A binder for this site on a Sphingomonadales serine hydrolase has to complement a surface made largely of loops, where exposed backbone groups and charged side chains lie among small nonpolar patches. The chemical problem is to cover those patches while giving partners to the polar groups that lose their water.

The target's sequence is: MRFQAIFPTVLAPIALIASGCGGDDSPAPPPVQGPTPNPSPTPTPTPTPTTSVRFEPVIGAIEAYQDNDFAVLVGDGSGTIFTYTKGVFQLDQQRAIASASKWLTATTIMRLVDQGLLSLADNPQTYLTYWTSDAMDDRSRVTLEQLLSFTSGFNARPGSLGCVNTGASALQNCVRSIYDDGLDAVPGDTYSYGPEHMQIAAAMAEVATGKAYGDIFVEQISIPLGLSNASRFVSPSLTNPLASGGAASTAEDYALFLTKLLADEIVADRATLLADRTNSVAIEFRPQGASEFGDWHYALGAFVECDNPSFDADCADDRIYSSPGSFGWTPWIDLENGYWGLIARRGERNTARVAVELEQQLQPLIVAALAN

The starting design, a 65-residue minibinder, is: FKPQLEEVKKHYEEMKERGAEEEVLEEVKELIEQIEEAIEEEDDADDILDLVSHVFILYTDFLEQ

Computed backbone of the complex, before any changes:
Amino acid sequence: MRFQAIFPTVLAPIALIASGCGGDDSPAPPPVQGPTPNPSPTPTPTPTPTTSVRFEPVIGAIEAYQDNDFAVLVGDGSGTIFTYTKGVFQLDQQRAIASASKWLTATTIMRLVDQGLLSLADNPQTYLTYWTSDAMDDRSRVTLEQLLSFTSGFNARPGSLGCVNTGASALQNCVRSIYDDGLDAVPGDTYSYGPEHMQIAAAMAEVATGKAYGDIFVEQISIPLGLSNASRFVSPSLTNPLASGGAASTAEDYALFLTKLLADEIVADRATLLADRTNSVAIEFRPQGASEFGDWHYALGAFVECDNPSFDADCADDRIYSSPGSFGWTPWIDLENGYWGLIARRGERNTARVAVELEQQLQPLIVAALAN
Amino acid sequence: FKPQLEEVKKHYEEMKERGAEEEVLEEVKELIEQIEEAIEEEDDADDILDLVSHVFILYTDFLEQ
Repeated sequence: MRFQAIFPTVLAPIALIASGCGGDDSPAPPPVQGPTPNPSPTPTPTPTPTTSVRFEPVIGAIEAYQDNDFAVLVGDGSGTIFTYTKGVFQLDQQRAIASASKWLTATTIMRLVDQGLLSLADNPQTYLTYWTSDAMDDRSRVTLEQLLSFTSGFNARPGSLGCVNTGASALQNCVRSIYDDGLDAVPGDTYSYGPEHMQIAAAMAEVATGKAYGDIFVEQISIPLGLSNASRFVSPSLTNPLASGGAASTAEDYALFLTKLLADEIVADRATLLADRTNSVAIEFRPQGASEFGDWHYALGAFVECDNPSFDADCADDRIYSSPGSFGWTPWIDLENGYWGLIARRGERNTARVAVELEQQLQPLIVAALAN
Repeated sequence: FKPQLEEVKKHYEEMKERGAEEEVLEEVKELIEQIEEAIEEEDDADDILDLVSHVFILYTDFLEQ
């Protein structure tokens, strides 16, 4: 069943539909098909367009888009203000969100930082007893900040991924194996997108709290924000969750997460969460969707978007952050214009680029809609 | 990616033996085919792991029913 974009603005007068109290005293009114958006009021004062009229250009771009089973949500710090569903997508349907998990993990860990259980300056040896404290071993200089920004030097290699995302391993054992395989780069020198950084961060969080990572997420994010139990880190198992990609969520739950993030209600210092961590860092590997639209930088668990071939002051001033997933689940916030967007999509493999292309098209249309 | 692929195939067989809905079984089978194709085509590791994660999410949901 296809969800229509539901504008909770008042339909033209449903008042002509008397739902009789008691039900039996008059003919049932005919079902009311909501009229098209209300005509403009008189010319004085200039009318504010209805929600559906303001977003007609957004709807037009969504309808012109080739995919046909997804939703687009737009909102602010108070909640969702626009929803449009194409095809049969359900807003409460649980979906694998892929790399949009990274934003959930970063905020989970930052809430532990807020509580003093972790610090972004922490090295893993503070929590992991096998981790070297030898100042001559570069592994001793890795920080939690670098793990959340993918600058730690634990870059994914095919041979080192044997324990990642397998139910036969436990997170602590897998991180021990990652440690034993060693660094691929000097900590802080390169940015390389990959799963190993956040596995180490999650293992640190488990020791700091004495809880499994999936339970930490529930306690730090799901319960305080009021997410449903459909939002969970369950892949591949509860004992070895993939912190960078193993979450499921719903459009409704992720929209609530974005609402709270934009309202500055998740972490004590949102500027720390969103600070550009790769401004002076060599880029070794960006995922396909992030490498084609400009010189994107990275914060903690999210990209800092940039439309220019080199990151500049205009990109920094735009203040647009996103965490696109490989199936096209594409959340973003725009702090300058005060909105968040979500393309809730589970497309074909290798289609993050396609959803980011739509995000880029929608951004100016949404800004125009919000400006009236 | 052999360990991840072998594990998802074992989950598929378990789900089939335990009577998972035909629609869910077909979705898992299609995901496994996509994982095999993605490995052969040398897709990015994160993309392959995301396909694997989708199977695990379906499997976990099945176990909790």

All structures and binding changes here are computed, not measured, and reflect a model's assessment of each variant's interface.

The binder's third helix supplies most of the starting contacts, while helix 1 meets the target loop from L161 to G167 and helix 2 meets target R349. Residues numbered up to 65 below are the binder's, and higher numbers are the target's. Each variant is made from, and compared with, the best design so far, called the reference.

Q4N+S53A is predicted to weaken binding greatly. In the reference, Q4 in helix 1 hydrogen-bonds to the backbone of target L161 and V164, and S53 in helix 3 to N165 and S235. Asparagine has less reach and alanine has no hydroxyl, but the variant cannot be placed reliably, so its contacts are unknown.

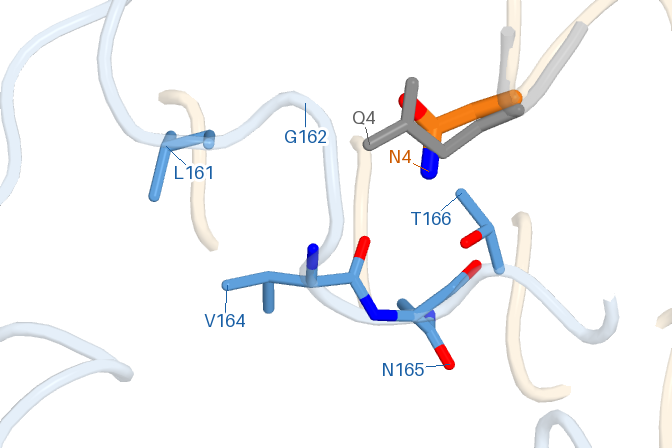
Q4N overlaid on the reference pose, with the old side chain gray, the new one orange, and target residues including L161, V164 and T166 blue. Each close-up shows one of several predicted models, with close polar atoms joined by dashes; the text follows the consensus of the predictions, so the two can differ.

F1W+A38S+D61P ranks far worse and yields no dependable pose. It enlarges the terminal ring that rests on target L161 and adds polarity where helix 2 meets R349. D61 only grazes Q94, but proline there may disrupt helix 3.

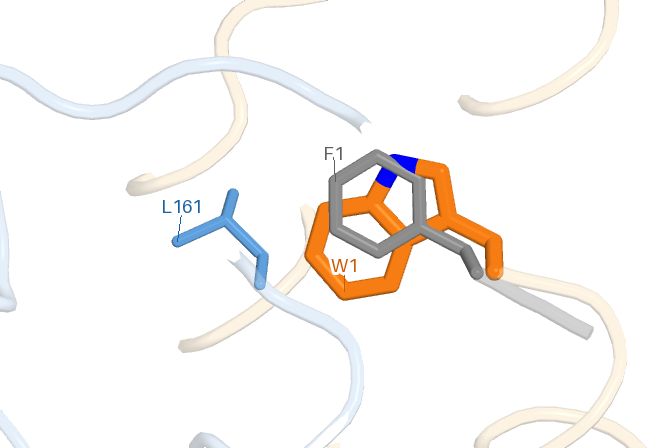
F1W beside target L161, overlaid on the reference pose.

With D43K+D46K+H54M, predicted binding falls sharply, and the binder sits differently. Loop residue 43 loses target R349 and N350, K46 leaves Y193 and G194 to pair with D215, and M54 lies on L238 instead of A96 and R346. Reversing two charges plausibly makes the binder a poor match for the arginines of the original site.

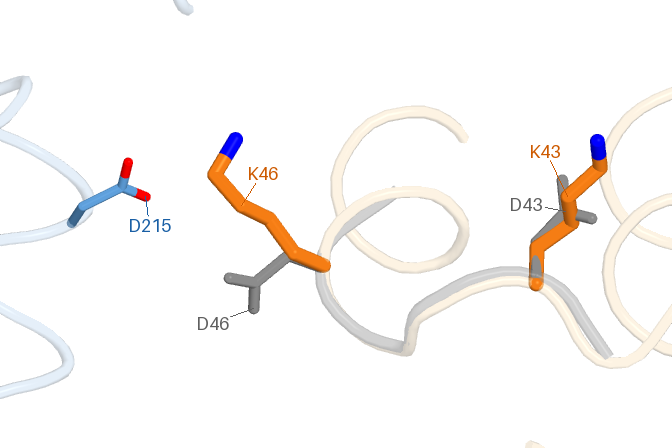
D46K and D43K with target D215, the old binder overlaid on the new pose.

Q4M+L51Y+E64D also ranks much worse. Methionine cannot reproduce the hydrogen bonds of Q4, tyrosine may crowd the space L51 fills against target F327 and R349, and aspartate shortens the acid that pairs with R232. No trustworthy pose emerges to distinguish these explanations.

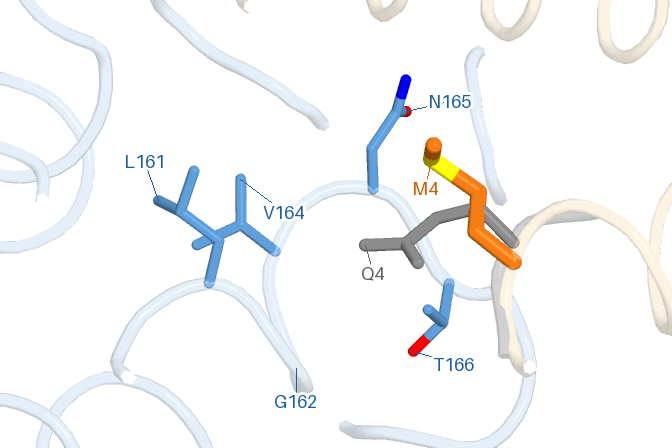
Q4M on the reference pose, near target L161, V164 and T166.

Q34E+F56H leaves predicted binding about the same. Residue 34 in helix 2 stays at the fringe of target R349. In helix 3, histidine keeps the phenylalanine's contacts with S235 and P236 but loses N165, which binder V52 now touches. A more polar ring seems tolerable here, though the reference is retained.

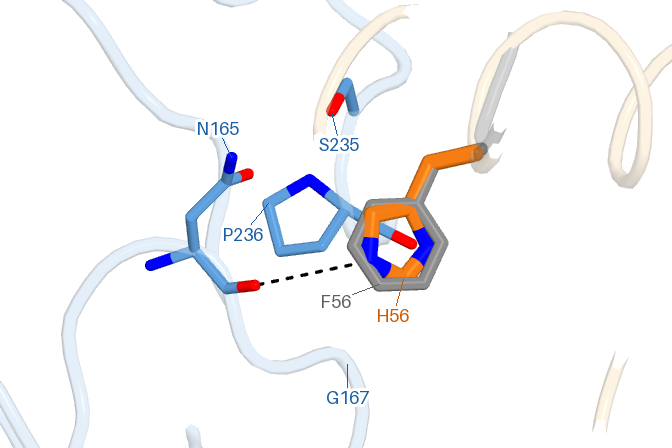
F56H among target N165, G167, S235 and P236.

E7D+A38G+I57W brings a large drop in rank, with no reliable placement. Shortening E7 in helix 1 could break its hydrogen bond to the backbone of target G167, and glycine removes the methyl group against R349. Tryptophan may be too bulky where I57, in helix 3, fits against A96 and A248.

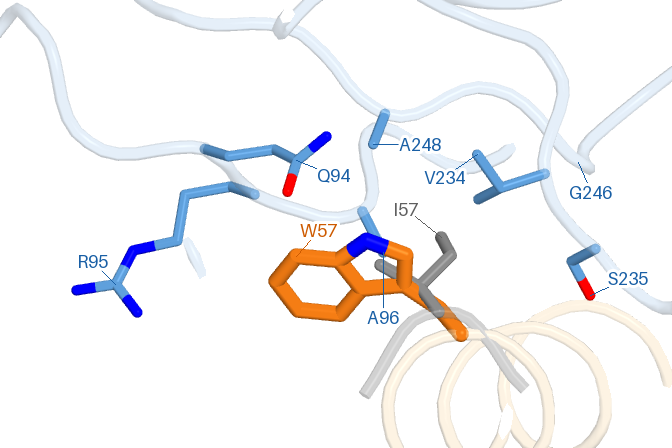
I57W with target residues including A96, V234 and A248.

E41D+F56N is predicted to strengthen binding greatly. The shorter acid in helix 2 preserves the salt bridge to target R349. N56 still lies against S235 and P236, and trades packing on N165 for a hydrogen bond to S235. A small amide may suit this polar edge better than a phenyl ring, although neither replacement is tested alone. Both enter the new reference.

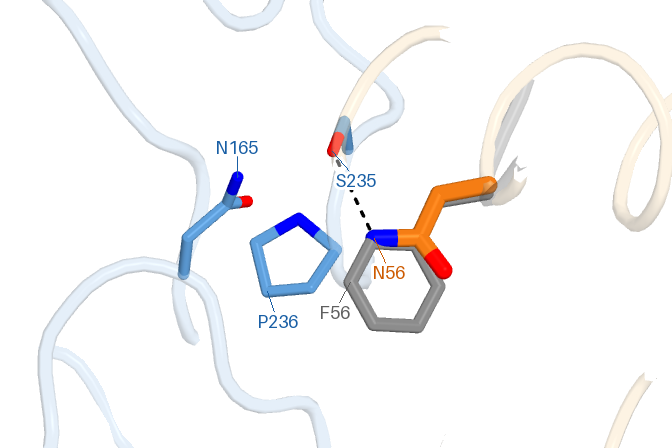
F56N beside target N165, S235 and P236.

I57V+E64D makes no appreciable difference to the ranking and is not carried forward. Valine keeps target A96 and A248 and also touches Q94 and V234, while D64 retains the salt bridge to R232. Both helix 3 positions appear to accept a shorter side chain of the same character.

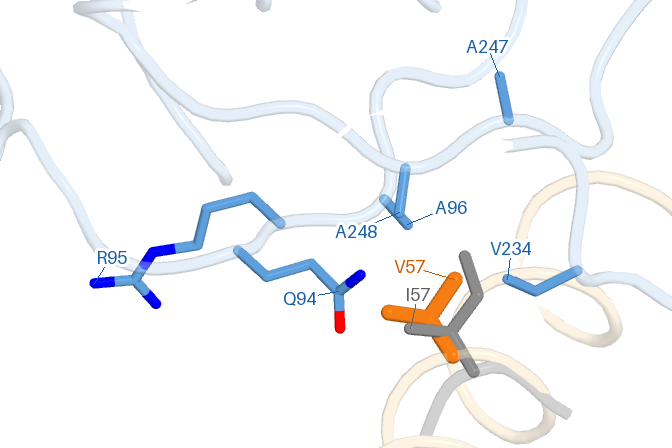
I57V among target Q94, A96, V234 and A248.

Q4M+S53L+N56Q ranks far below the reference, and its pose is uncertain. It removes the Q4 amide, puts a bulky hydrocarbon where S53 hydrogen-bonds to target N165 and S235, and lengthens the amide that meets S235. Any of these could upset the polar fit.

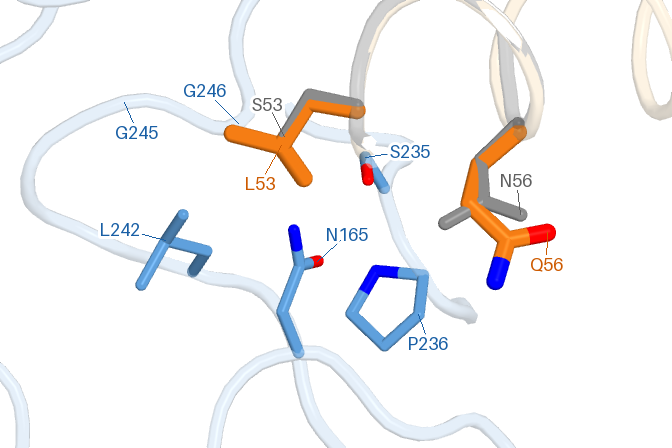
S53L and N56Q on the reference pose, near target N165, S235, P236 and L242.

For S53A+T60A, much weaker binding is predicted. The replacements remove the serine hydroxyl and trim the helix 3 threonine that rests on target V234. With no credible pose for the variant, the loss cannot be assigned to either.

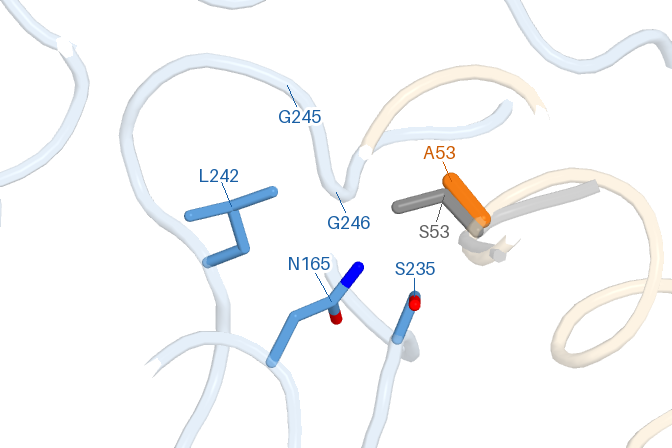
S53A overlaid on the reference pose, with target N165, S235 and L242.

E7K+L51K ranks far worse, leaving the binder's position unresolved. In the reference, E7 accepts hydrogen bonds from the backbone of target G167 and A168, which lysine cannot do. Lysine at 51 would also bring positive charge against F327 and R349, a likely mismatch.

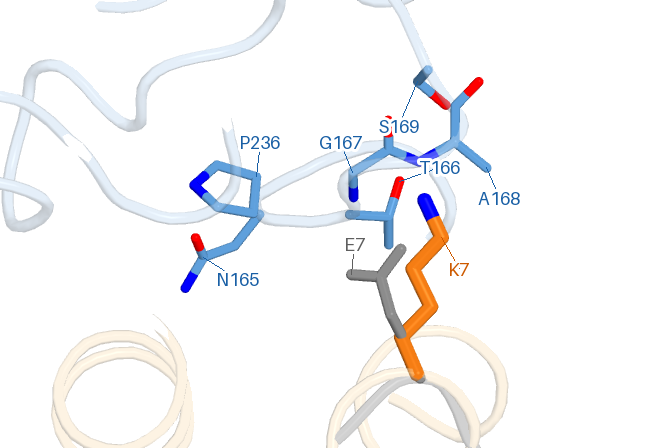
E7K on the reference pose, beside target T166, G167 and A168.

A large predicted loss likewise follows E7R+L49S+L51P. Arginine is a donor where E7 is an acceptor, serine offers less surface than L49 to target P195, and proline may distort helix 3 beside F327. These remain inferences, since the complex is not modelled with confidence.

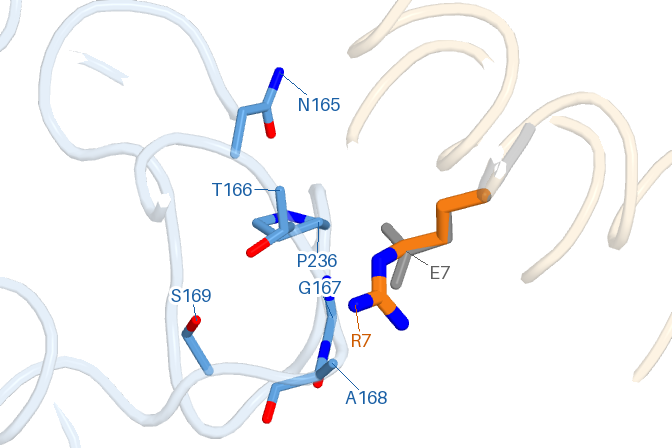
E7R on the reference pose, along the target loop from N165 to S169.

P3N+L51V+H54V is predicted to bind much more weakly. P3 in helix 1 only brushes the target, whereas L51 and H54 together cover A96, F327, R346 and R349. Two valines would reach less far and favor a helix less, though no settled pose confirms this.

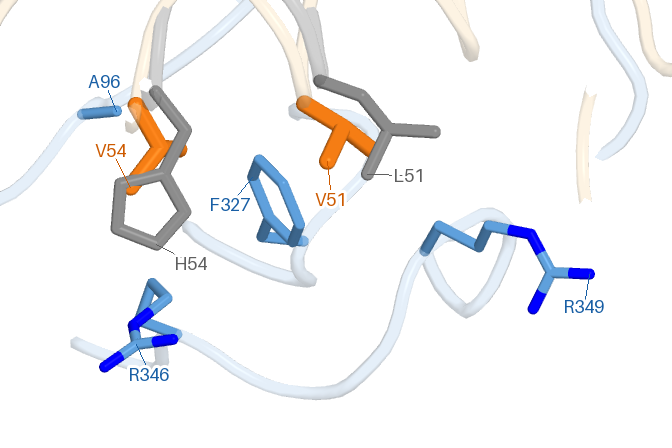
H54V and L51V with target A96, F327, R346 and R349.

A38G+S53A+H54D ranks better and becomes the reference, with all three replacements kept. D54 stays against target A96, gives up F327, and forms a salt bridge with R346, where histidine had only packed. G38 now hardly reaches R349, and A53 loses the serine's hydrogen bonds. Elsewhere, binder P3, D47 and L49 gain packing on G162, N350 and L242, respectively, while L49 and N56 each lose a hydrogen bond.

The new charge pair is a plausible source of the gain, but it is not isolated. S53A and A38G both appeared in much poorer variants, so their effects may depend on the accompanying replacements, or those companions may have caused the earlier losses.

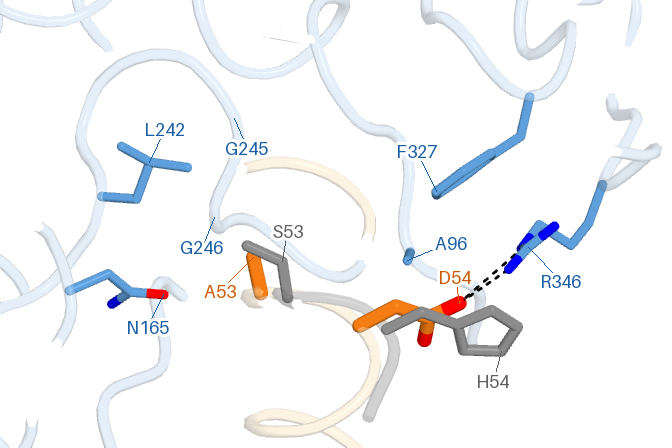
H54D and S53A with target residues including A96, N165, F327 and R346.

A45W+D50Q+L51M ranks much worse and cannot be positioned with confidence. Tryptophan adds bulk in helix 3 where alanine lightly touches target A156, L161 and P195. Glutamine removes the charge of D50, which hydrogen-bonds to S326 and lies against A98 and F327, and methionine reshapes the neighboring contact. Crowding or a poorer polar fit could be responsible.

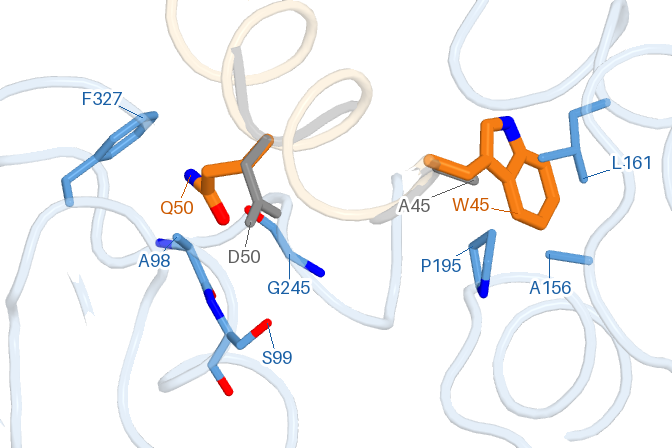
D50Q and A45W on the reference pose, near target A98, L161, P195 and F327.

D43E+D50E+D61N is predicted to weaken binding severely, and the pose shifts. E43 loses target R349 and N350, E50 keeps only F327, and binder Q4 loses its hydrogen bond to V164. New hydrogen bonds from N61 to Q94 and R232 do not compensate. Since both acids keep their charge, the result suggests that their length matters.

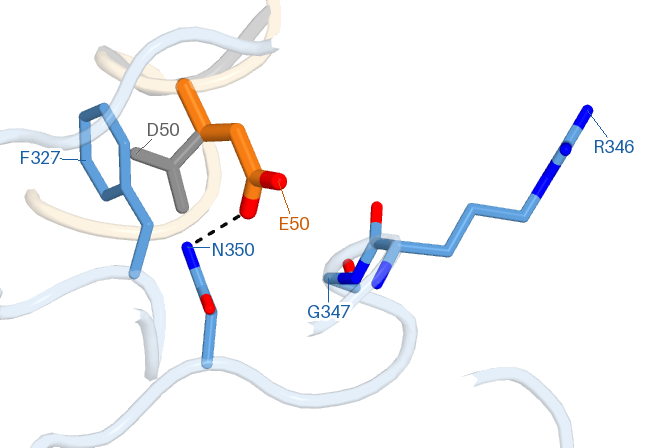
D50E with target F327, R346, G347 and N350, the old binder overlaid on the new pose.

The best design overall carries A38G+E41D+S53A+H54D+F56N. It ranks far better than the start, and its interface is predicted with confidence.

Its sequence is: FKPQLEEVKKHYEEMKERGAEEEVLEEVKELIEQIEEGIEDEDDADDILDLVADVNILYTDFLEQ

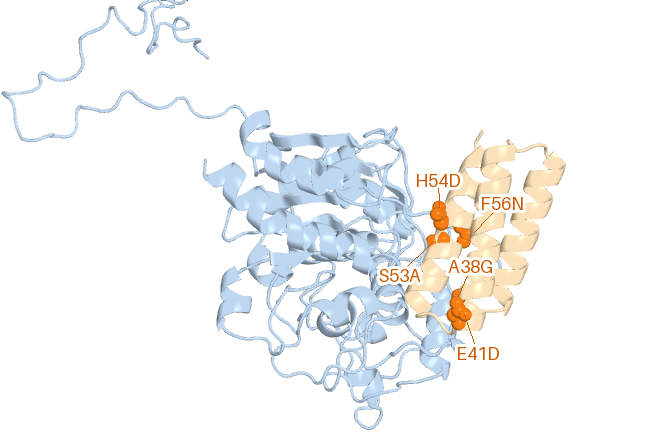
The final complex, with the target pale blue, the binder pale orange and side chains that differ from the start as orange spheres.

The predictions favor an acidic binder face that answers the target's basic residues. Binder E37, D41 and D43 surround target R349, D46 pairs with K102, D54 with R346, and E64 with R232, where aspartate also appears acceptable. Hydrogen bonds call for aspartate at 50 toward S326, glutamine at 4 and glutamate at 7 toward the loop backbone, and a small amide at 56, which in the final model bonds to N165.

The favored packing groups are of moderate size: leucine at 49 against target V164, P195 and L242, leucine at 51 against F327 and R349, isoleucine or valine at 57 against A96 and A248, and threonine at 60 against V234. Position 53 stays small.

The predictions argue against positive charge on this face, proline in helix 3, large aromatics at 45, 51 or 57, and longer side chains at 43 and 50. Every variant that alters Q4, E7 or L51 ranks far worse. Because the replacements always come in combination, these repeated patterns are firmer guides than the verdict on any single one.